# Nanobody variants against bacterial SsrA-binding protein

Target, SsrA-binding protein: MCYNVPVPVLAQNKRAHFDYEILETFEAGLVLVGHEVKSVKAGRAGIPGAHVIIRGNEAYIVGMHIPPWQEANMPAGYDADRTRKVLLTRDEIKHLIGKTAQKGLTIVPLGVYTKHGLVKLRLGLGRGKKKTDKRQTIKARESKRSIDRTLKGSA

Starting nanobody (VHH), numbered sequentially along the chain: DVQLVESGGGLVQPGGSLRLSCAASGRTFNLAEMGWFRQAPGKEREFIGAINLYTDSPYYAVSEKGRFTISRDNSKNTLYLQMNSLRPEDTAVYYCAAAFLFYFEFTESDGDYWGQGTLVTVSS

Co-folded model of the target and the binder:
Amino acid sequence: MCYNVPVPVLAQNKRAHFDYEILETFEAGLVLVGHEVKSVKAGRAGIPGAHVIIRGNEAYIVGMHIPPWQEANMPAGYDADRTRKVLLTRDEIKHLIGKTAQKGLTIVPLGVYTKHGLVKLRLGLGRGKKKTDKRQTIKARESKRSIDRTLKGSA
Amino acid sequence: DVQLVESGGGLVQPGGSLRLSCAASGRTFNLAEMGWFRQAPGKEREFIGAINLYTDSPYYAVSEKGRFTISRDNSKNTLYLQMNSLRPEDTAVYYCAAAFLFYFEFTESDGDYWGQGTLVTVSS
Repeated sequence: MCYNVPVPVLAQNKRAHFDYEILETFEAGLVLVGHEVKSVKAGRAGIPGAHVIIRGNEAYIVGMHIPPWQEANMPAGYDADRTRKVLLTRDEIKHLIGKTAQKGLTIVPLGVYTKHGLVKLRLGLGRGKKKTDKRQTIKARESKRSIDRTLKGSA
Repeated sequence: DVQLVESGGGLVQPGGSLRLSCAASGRTFNLAEMGWFRQAPGKEREFIGAINLYTDSPYYAVSEKGRFTISRDNSKNTLYLQMNSLRPEDTAVYYCAAAFLFYFEFTESDGDYWGQGTLVTVSS
């Protein structure tokens, strides 16, 4: 058990490096409304399956799941999977426009964390990998981790 | 592809201090976590501590009892392990590891890249 409390990573895409060859990474801001901020900071956001698109010189994350913080206080018609604006520099957006126009490249979220109280995304520009390699690697890694965790817990 | 090279090991007297370095090169932008392990003769590799590369926040195994400090340089290409109040049981080969994912308790199976190790000997 660790004696220093780690600064939280609020969500991460555990499969991203198995599903994609990550060629570049970026730190981005995320535009959220107040109740979404609470859910994200409580570690309730889901990013597996999400991706980032560039439209009209702006960036958006599609498929990110943010459940309601308290259902009784939610606006009518809240969509937990709504598209959300992602904040990148103008130069980063221009760069990504060129890259995503090319074959087989996509922008995927790698992790969600906080810096100076603000919610941030780590994004990866990636190329998809073959399904067979991904499945075998994940299975072996998870089995090893389960054994390691059990041995540490029985001390 | 990432390469990790440890340095700074050597012979030190009990009660002394030593700072280990781990130089990272290659595609380091992909990494989420780096950490330190050690392996004493005849024992399993033991986790010492790690640092979250997104936030620069270190954390430590409970067994270390605050004698060791993990930090990075301003370039963020070198990881340090500052070891103080060294004891003979700290004698081990010390390894640097790096991973694509952040883990609460970084284990040997979690490391995607490993260095070759640097020997630390604590004796009179």

All structures and outcomes described here are computational predictions, and none comes from an experiment.

## 1. Asn30Ser

Asn30Ser, in CDR1, scores below the starting design. Asn30 rests against the target's His17 and Ile22, while the serine candidate cannot be placed on the target with confidence. The shorter side chain may reach those residues less well, but there is no reliable structure to confirm this. The start remains the working design.

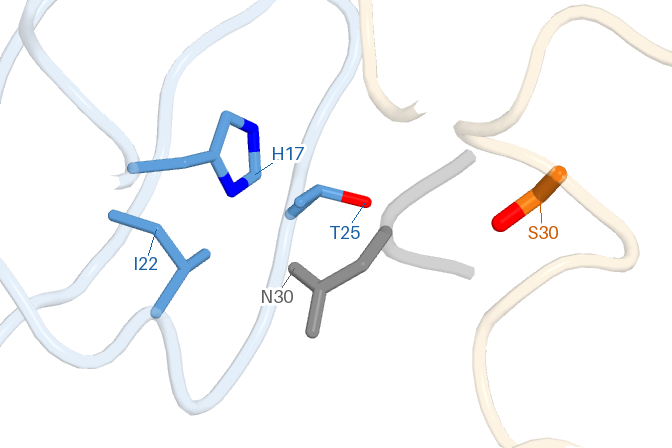
Asn30Ser laid onto the earlier design's pose, with the old side chain in gray, the new one in orange and target His17, Ile22 and Thr25 in blue. Only one of the repeated predictions is pictured each time, with dashes for its possible hydrogen bonds; some don't hold up in repeat predictions, and the text doesn't count them.

## 2. Gly111Ala

With Gly111Ala in CDR3, the candidate scores above the working design and replaces it. Neither residue has a steady contact with the target. Elsewhere, binder Arg27 gains a salt bridge to target Glu21, and binder Gly66 and Ser109 gain backbone hydrogen bonds to target Tyr3 and Asp148, respectively. Alanine restricts the backbone more than glycine, so it may help indirectly by steadying the loop.

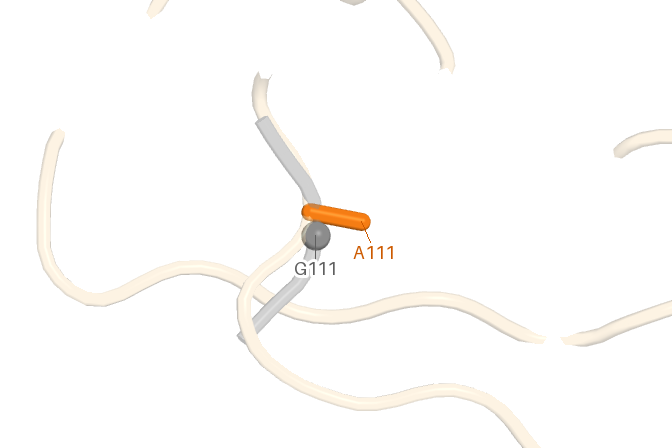
Gly111Ala in the binder, with no target residue near enough to draw.

## 3. Phe104Pro

The CDR3 edit Phe104Pro scores above the working design and is carried forward. Phe104 lies against target Val5 and Pro6 and makes a backbone hydrogen bond to target Arg149, whereas proline only grazes Pro6. Binder Tyr59 also loses target Cys2, and the backbone bonds just gained by Gly66 and Ser109 disappear. These losses do not explain the improvement, though proline's ring might favor a useful loop shape.

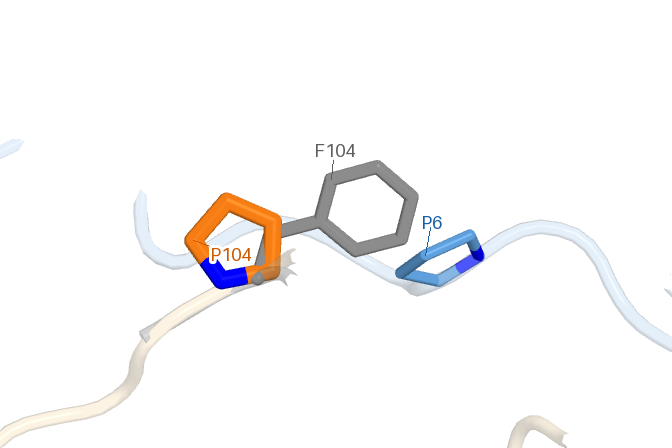
Phe104Pro beside target Pro6, with the old binder laid onto the new pose.

## 4. Phe100Glu

Phe100Glu, also in CDR3, scores far below the working design and is dropped. Both side chains touch target His17, but binder Asn30 loses its contact with target Ile22. An aromatic ring can offer histidine a broad, flat surface, while a carboxylate is costly to shield from water. The kind of contact at His17 therefore seems to matter.

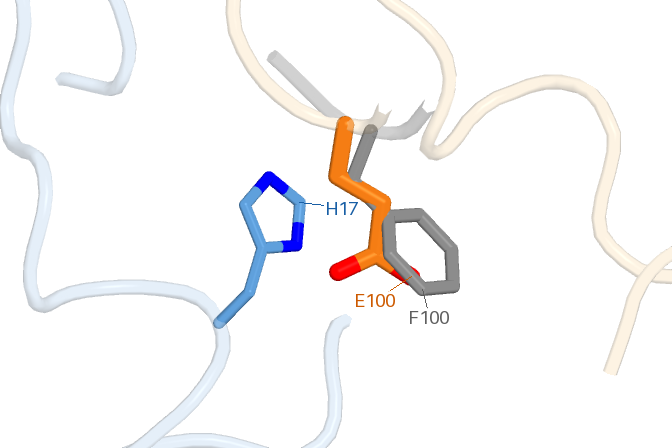
Phe100Glu next to target His17.

## 5. Phe102Trp

The candidate with Phe102Trp in CDR3 scores about level with the working design, which keeps phenylalanine. Phe102 sits against target Pro8 and Val9, with a backbone hydrogen bond to target Gln12. Tryptophan preserves these and extends to target Pro6 and Val7, and binder Tyr59 regains target Cys2. The smaller ring apparently supplies enough nonpolar surface already.

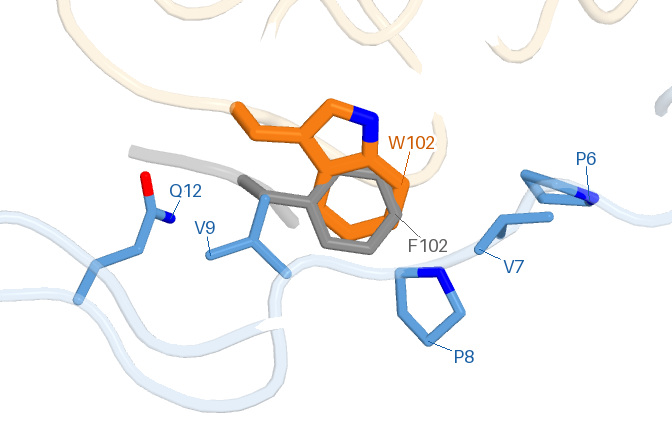
Phe102Trp with target Pro6, Val7, Pro8, Val9 and Gln12.

## 6. Phe29Pro

Phe29Pro, in CDR1, scores about the same as the working design and is not kept. Phe29 lies along target Leu23, Glu24 and Thr25. Proline still touches Leu23 and Glu24 and makes a backbone hydrogen bond to Thr25, while binder Arg27 settles against target Glu21. These interactions may offset the loss of the aromatic ring.

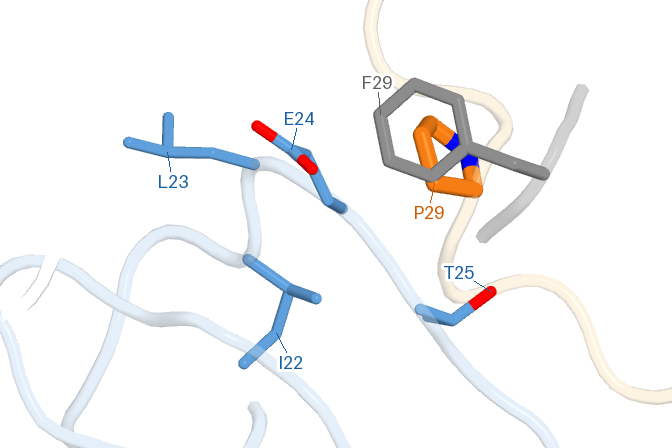
Phe29Pro alongside target Ile22, Leu23, Glu24 and Thr25.

## 7. Phe102Arg

With Phe102Arg, the candidate scores far below the working design, so Phe102 stays. Its contacts with target Pro8, Val9 and Gln12 cannot be compared with arginine's, because the candidate has no dependable pose. A flexible, charged side chain is probably a poor match for the nonpolar proline and valine surface that both aromatic rings cover.

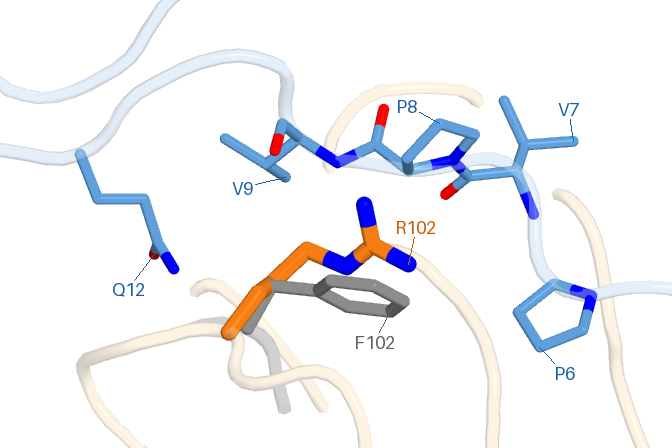
Phe102Arg laid onto the earlier design's pose, near target Pro6 through Val9 and Gln12.

## 8. Tyr54Trp

Tyr54Trp, in CDR2, scores above the working design and is adopted. Tyrosine touches target Val9, Tyr113 and Arg122. Tryptophan retains them and also reaches Leu110 and Gly111 on a target strand. Glycine's lack of a side chain can leave room for a flat ring, and the larger indole plausibly fills this site more fully.

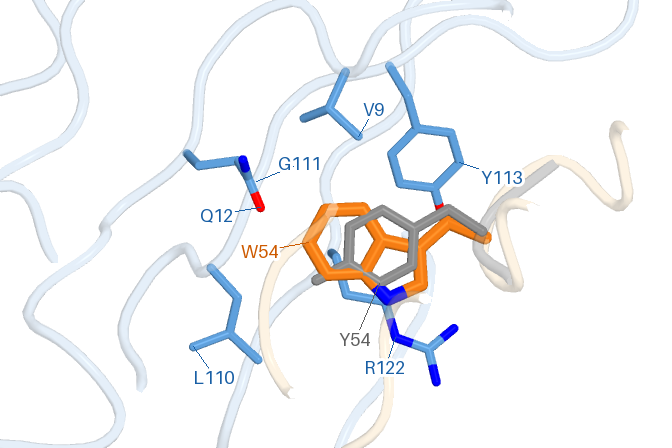
Tyr54Trp among target Val9, Gln12, Leu110, Gly111, Tyr113 and Arg122.

## 9. Asp112Glu

The CDR3 edit Asp112Glu scores on a par with the working design and is left out. Aspartate only brushes target Arg141, while the longer glutamate forms a salt bridge with it. Pairing charges costs them some of their interaction with water, which may be why the bridge brings no clear advantage.

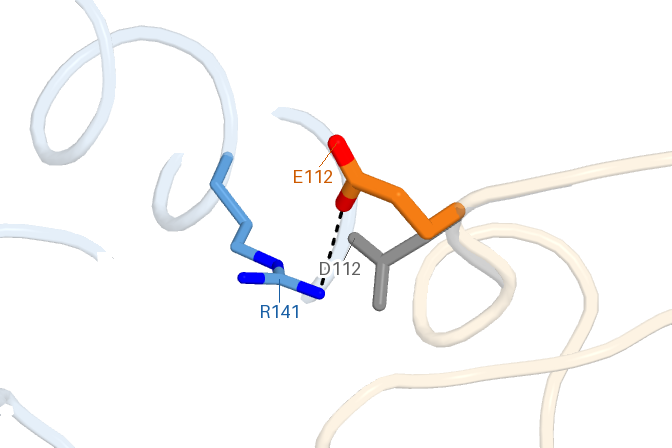
Asp112Glu and target Arg141, with the old binder laid onto the new pose.

## 10. Trp54Asn

Trp54Asn scores far below the working design and is discarded. Trp54 spans target Val9, Leu110, Gly111, Tyr113 and Arg122, whereas the asparagine candidate yields no trustworthy placement. A small polar amide presumably cannot cover the surface that the indole does.

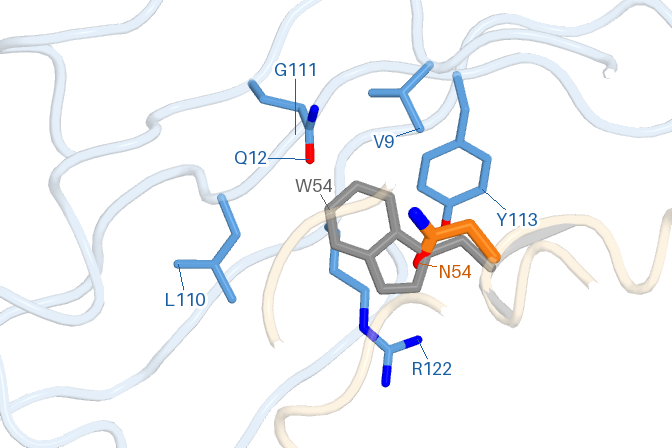
Trp54Asn laid onto the earlier design's pose, with target residues including Val9, Leu110 and Tyr113.

## 11. Trp54Ile

The Trp54Ile candidate scores far below the working design, which is unchanged. Isoleucine keeps target Tyr113 and Arg122 but loses Val9, Leu110 and Gly111. Binder Phe29 stops leaning on target Thr25 and gains a backbone hydrogen bond to Arg122. Binder Arg27 forms a salt bridge with target Glu21, and binder Tyr59 meets target Asn4. Hydrophobicity alone appears insufficient at position 54 without the indole's breadth.

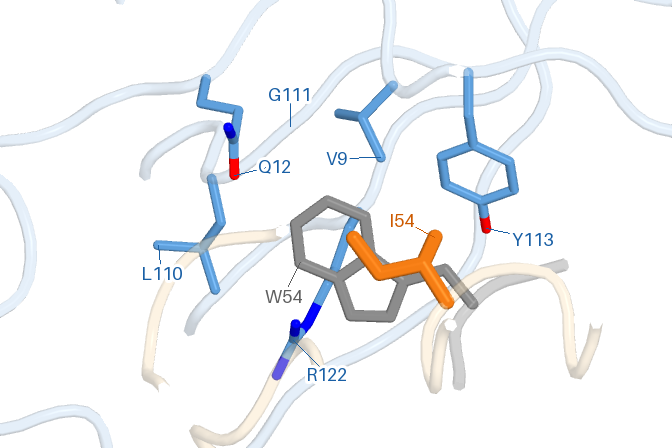
Trp54Ile among target Val9, Gln12, Leu110, Gly111, Tyr113 and Arg122.

## 12. Ser57Ala

With Ser57Ala in CDR2, the candidate scores about even with the working design, and serine is retained. Either residue touches target Val7. This suggests that the hydroxyl adds little against that nonpolar side chain.

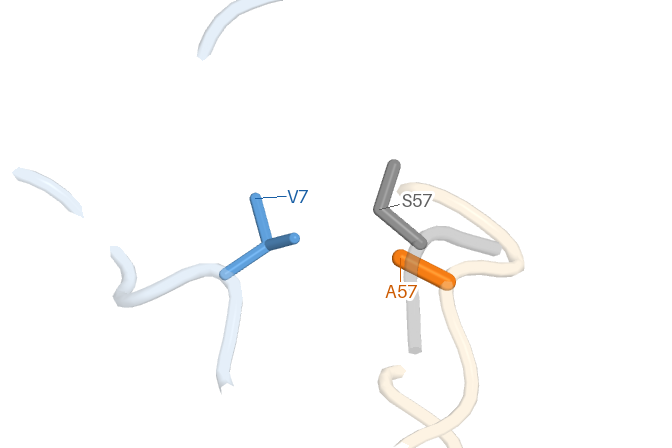
Ser57Ala beside target Val7.

## 13. Trp54Ser

Trp54Ser scores far below the working design, so tryptophan stays. The modelled complex is too uncertain to show what serine touches. Its short polar side chain would probably leave bare much of the target surface that Trp54 covers around Val9, Leu110 and Tyr113.

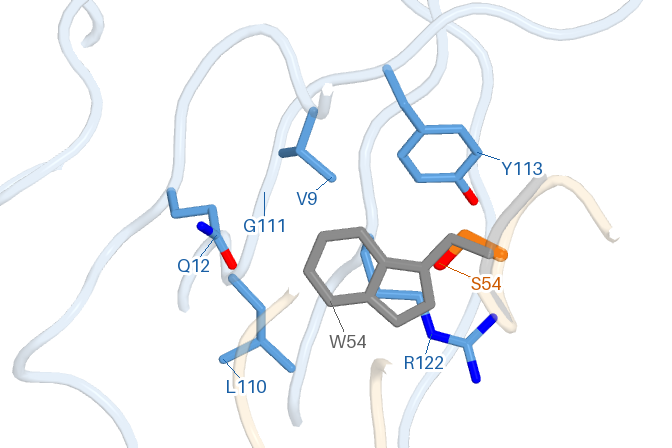
Trp54Ser laid onto the earlier design's pose, with target residues including Val9, Tyr113 and Arg122.

## 14. Phe29Ile

Phe29Ile scores below the working design and is set aside. Phe29 now runs along target Ile22 through Thr25, with a backbone hydrogen bond to Thr25. Isoleucine touches only Glu24 and Thr25 and lacks that bond. Binder Asn52 also loses its hydrogen bond to the backbone of target Val7, although binder Tyr59 picks up target Asn4. Since proline makes the Thr25 bond and is tolerated in an earlier background, backbone placement may matter more here than aromaticity.

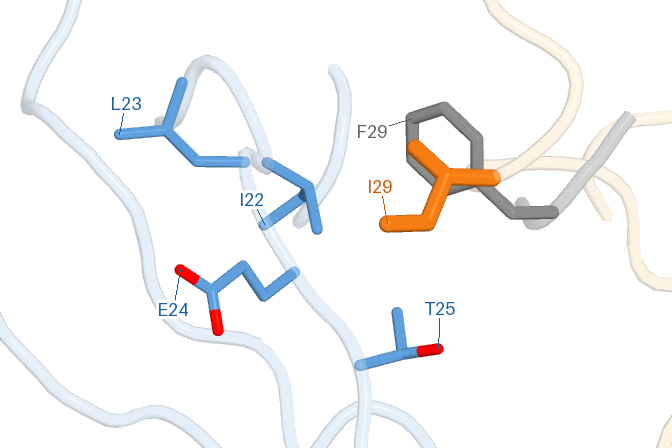
Phe29Ile alongside target Ile22, Leu23, Glu24 and Thr25.

## 15. Asn30Ser

Asn30Ser, now made on the working design carrying Tyr54Trp + Phe104Pro + Gly111Ala, scores about level with it and is not kept. Asparagine contacts target His17 and Ile22, while serine only skims His17. The same edit scores below the start in candidate 1, so its effect seems to depend on background. The intervening edits may make the interface less reliant on Asn30.

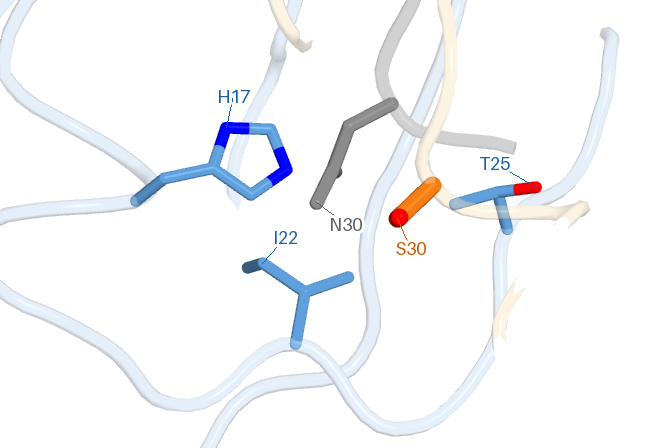
Asn30Ser near target His17, Ile22 and Thr25.

## 16. Trp54Phe

The candidate with Trp54Phe scores far below the working design and is dropped. Phenylalanine touches every target residue that tryptophan does, adds target Gln12 and makes a backbone hydrogen bond to target Arg122, so local contacts do not explain the result. In CDR1, however, Arg27 loses its hydrogen bond to the backbone of target Ile22, and Phe29 loses its bond to target Thr25. Seating the smaller ring may shift the binder at CDR1's expense.

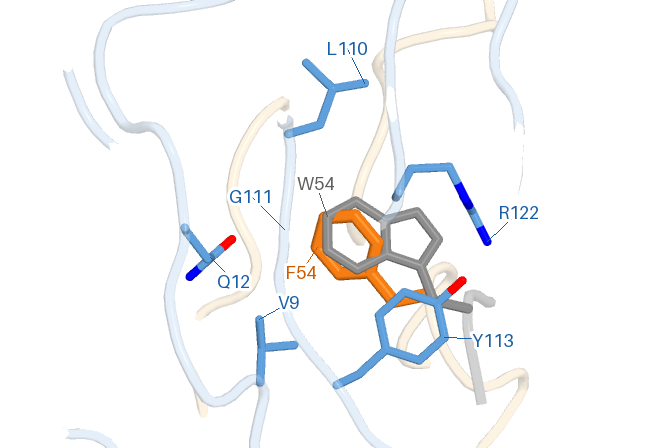
Trp54Phe among target Val9, Gln12, Leu110, Gly111, Tyr113 and Arg122.

## 17. Thr55Asp

Thr55Asp, in CDR2, scores far below the working design, which keeps threonine. Thr55 rests against target Tyr113, and no reliable arrangement emerges for the aspartate candidate. One possible reason is that the edit removes a methyl group and puts a charge beside the tyrosine ring, where water may have limited access.

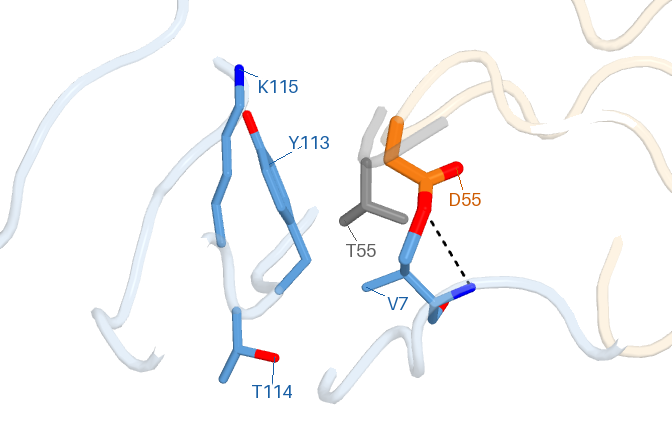
Thr55Asp with target Val7, Tyr113, Thr114 and Lys115.

## The resulting design

The best design overall carries Tyr54Trp + Phe104Pro + Gly111Ala and scores far above the start. Its interface is predicted with moderate confidence.

Final sequence: DVQLVESGGGLVQPGGSLRLSCAASGRTFNLAEMGWFRQAPGKEREFIGAINLWTDSPYYAVSEKGRFTISRDNSKNTLYLQMNSLRPEDTAVYYCAAAFLFYPEFTESDADYWGQGTLVTVSS

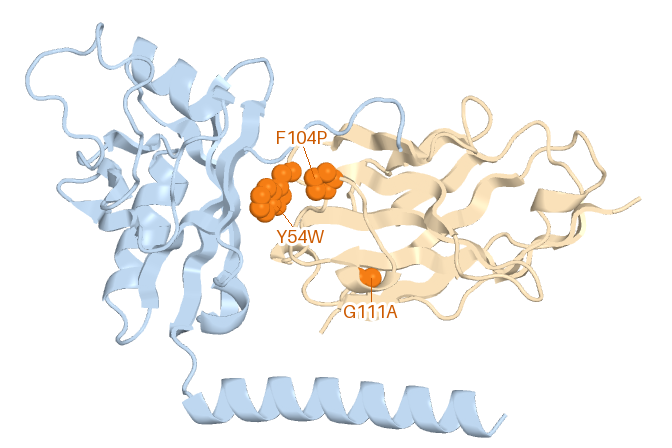
The whole final complex, with the target in pale blue, the binder in pale orange and the side chains that differ from the start as orange spheres.

## What this target wants from a binder

The predictions favor tryptophan at binder position 54, against target Val9, Leu110, Gly111, Tyr113 and Arg122, with threonine beside it at 55. In CDR3 they favor phenylalanine at 100 against target His17, and phenylalanine or tryptophan at 102 over target Pro8 and Val9. Binder Pro104 and Ala111 are preferred despite little direct contact, perhaps because they restrain the loop.

Backbone hydrogen bonds also support the modelled interface. At binder position 29, phenylalanine and proline can each make one to target Thr25. Framework residues Tyr60 and Val62 pair with the backbone of target Tyr3 and Met1, though no edit tests their contribution.

The predictions argue against Asp55, Glu100 and Arg102 in the binder, each of which puts a charge at a site of close packing. They also disfavor isoleucine at 29 and every smaller residue tried at 54, even phenylalanine. Extra contacts are not enough in themselves: neither the wider reach of Trp102 nor the salt bridge from Glu112 brings a clear predicted gain.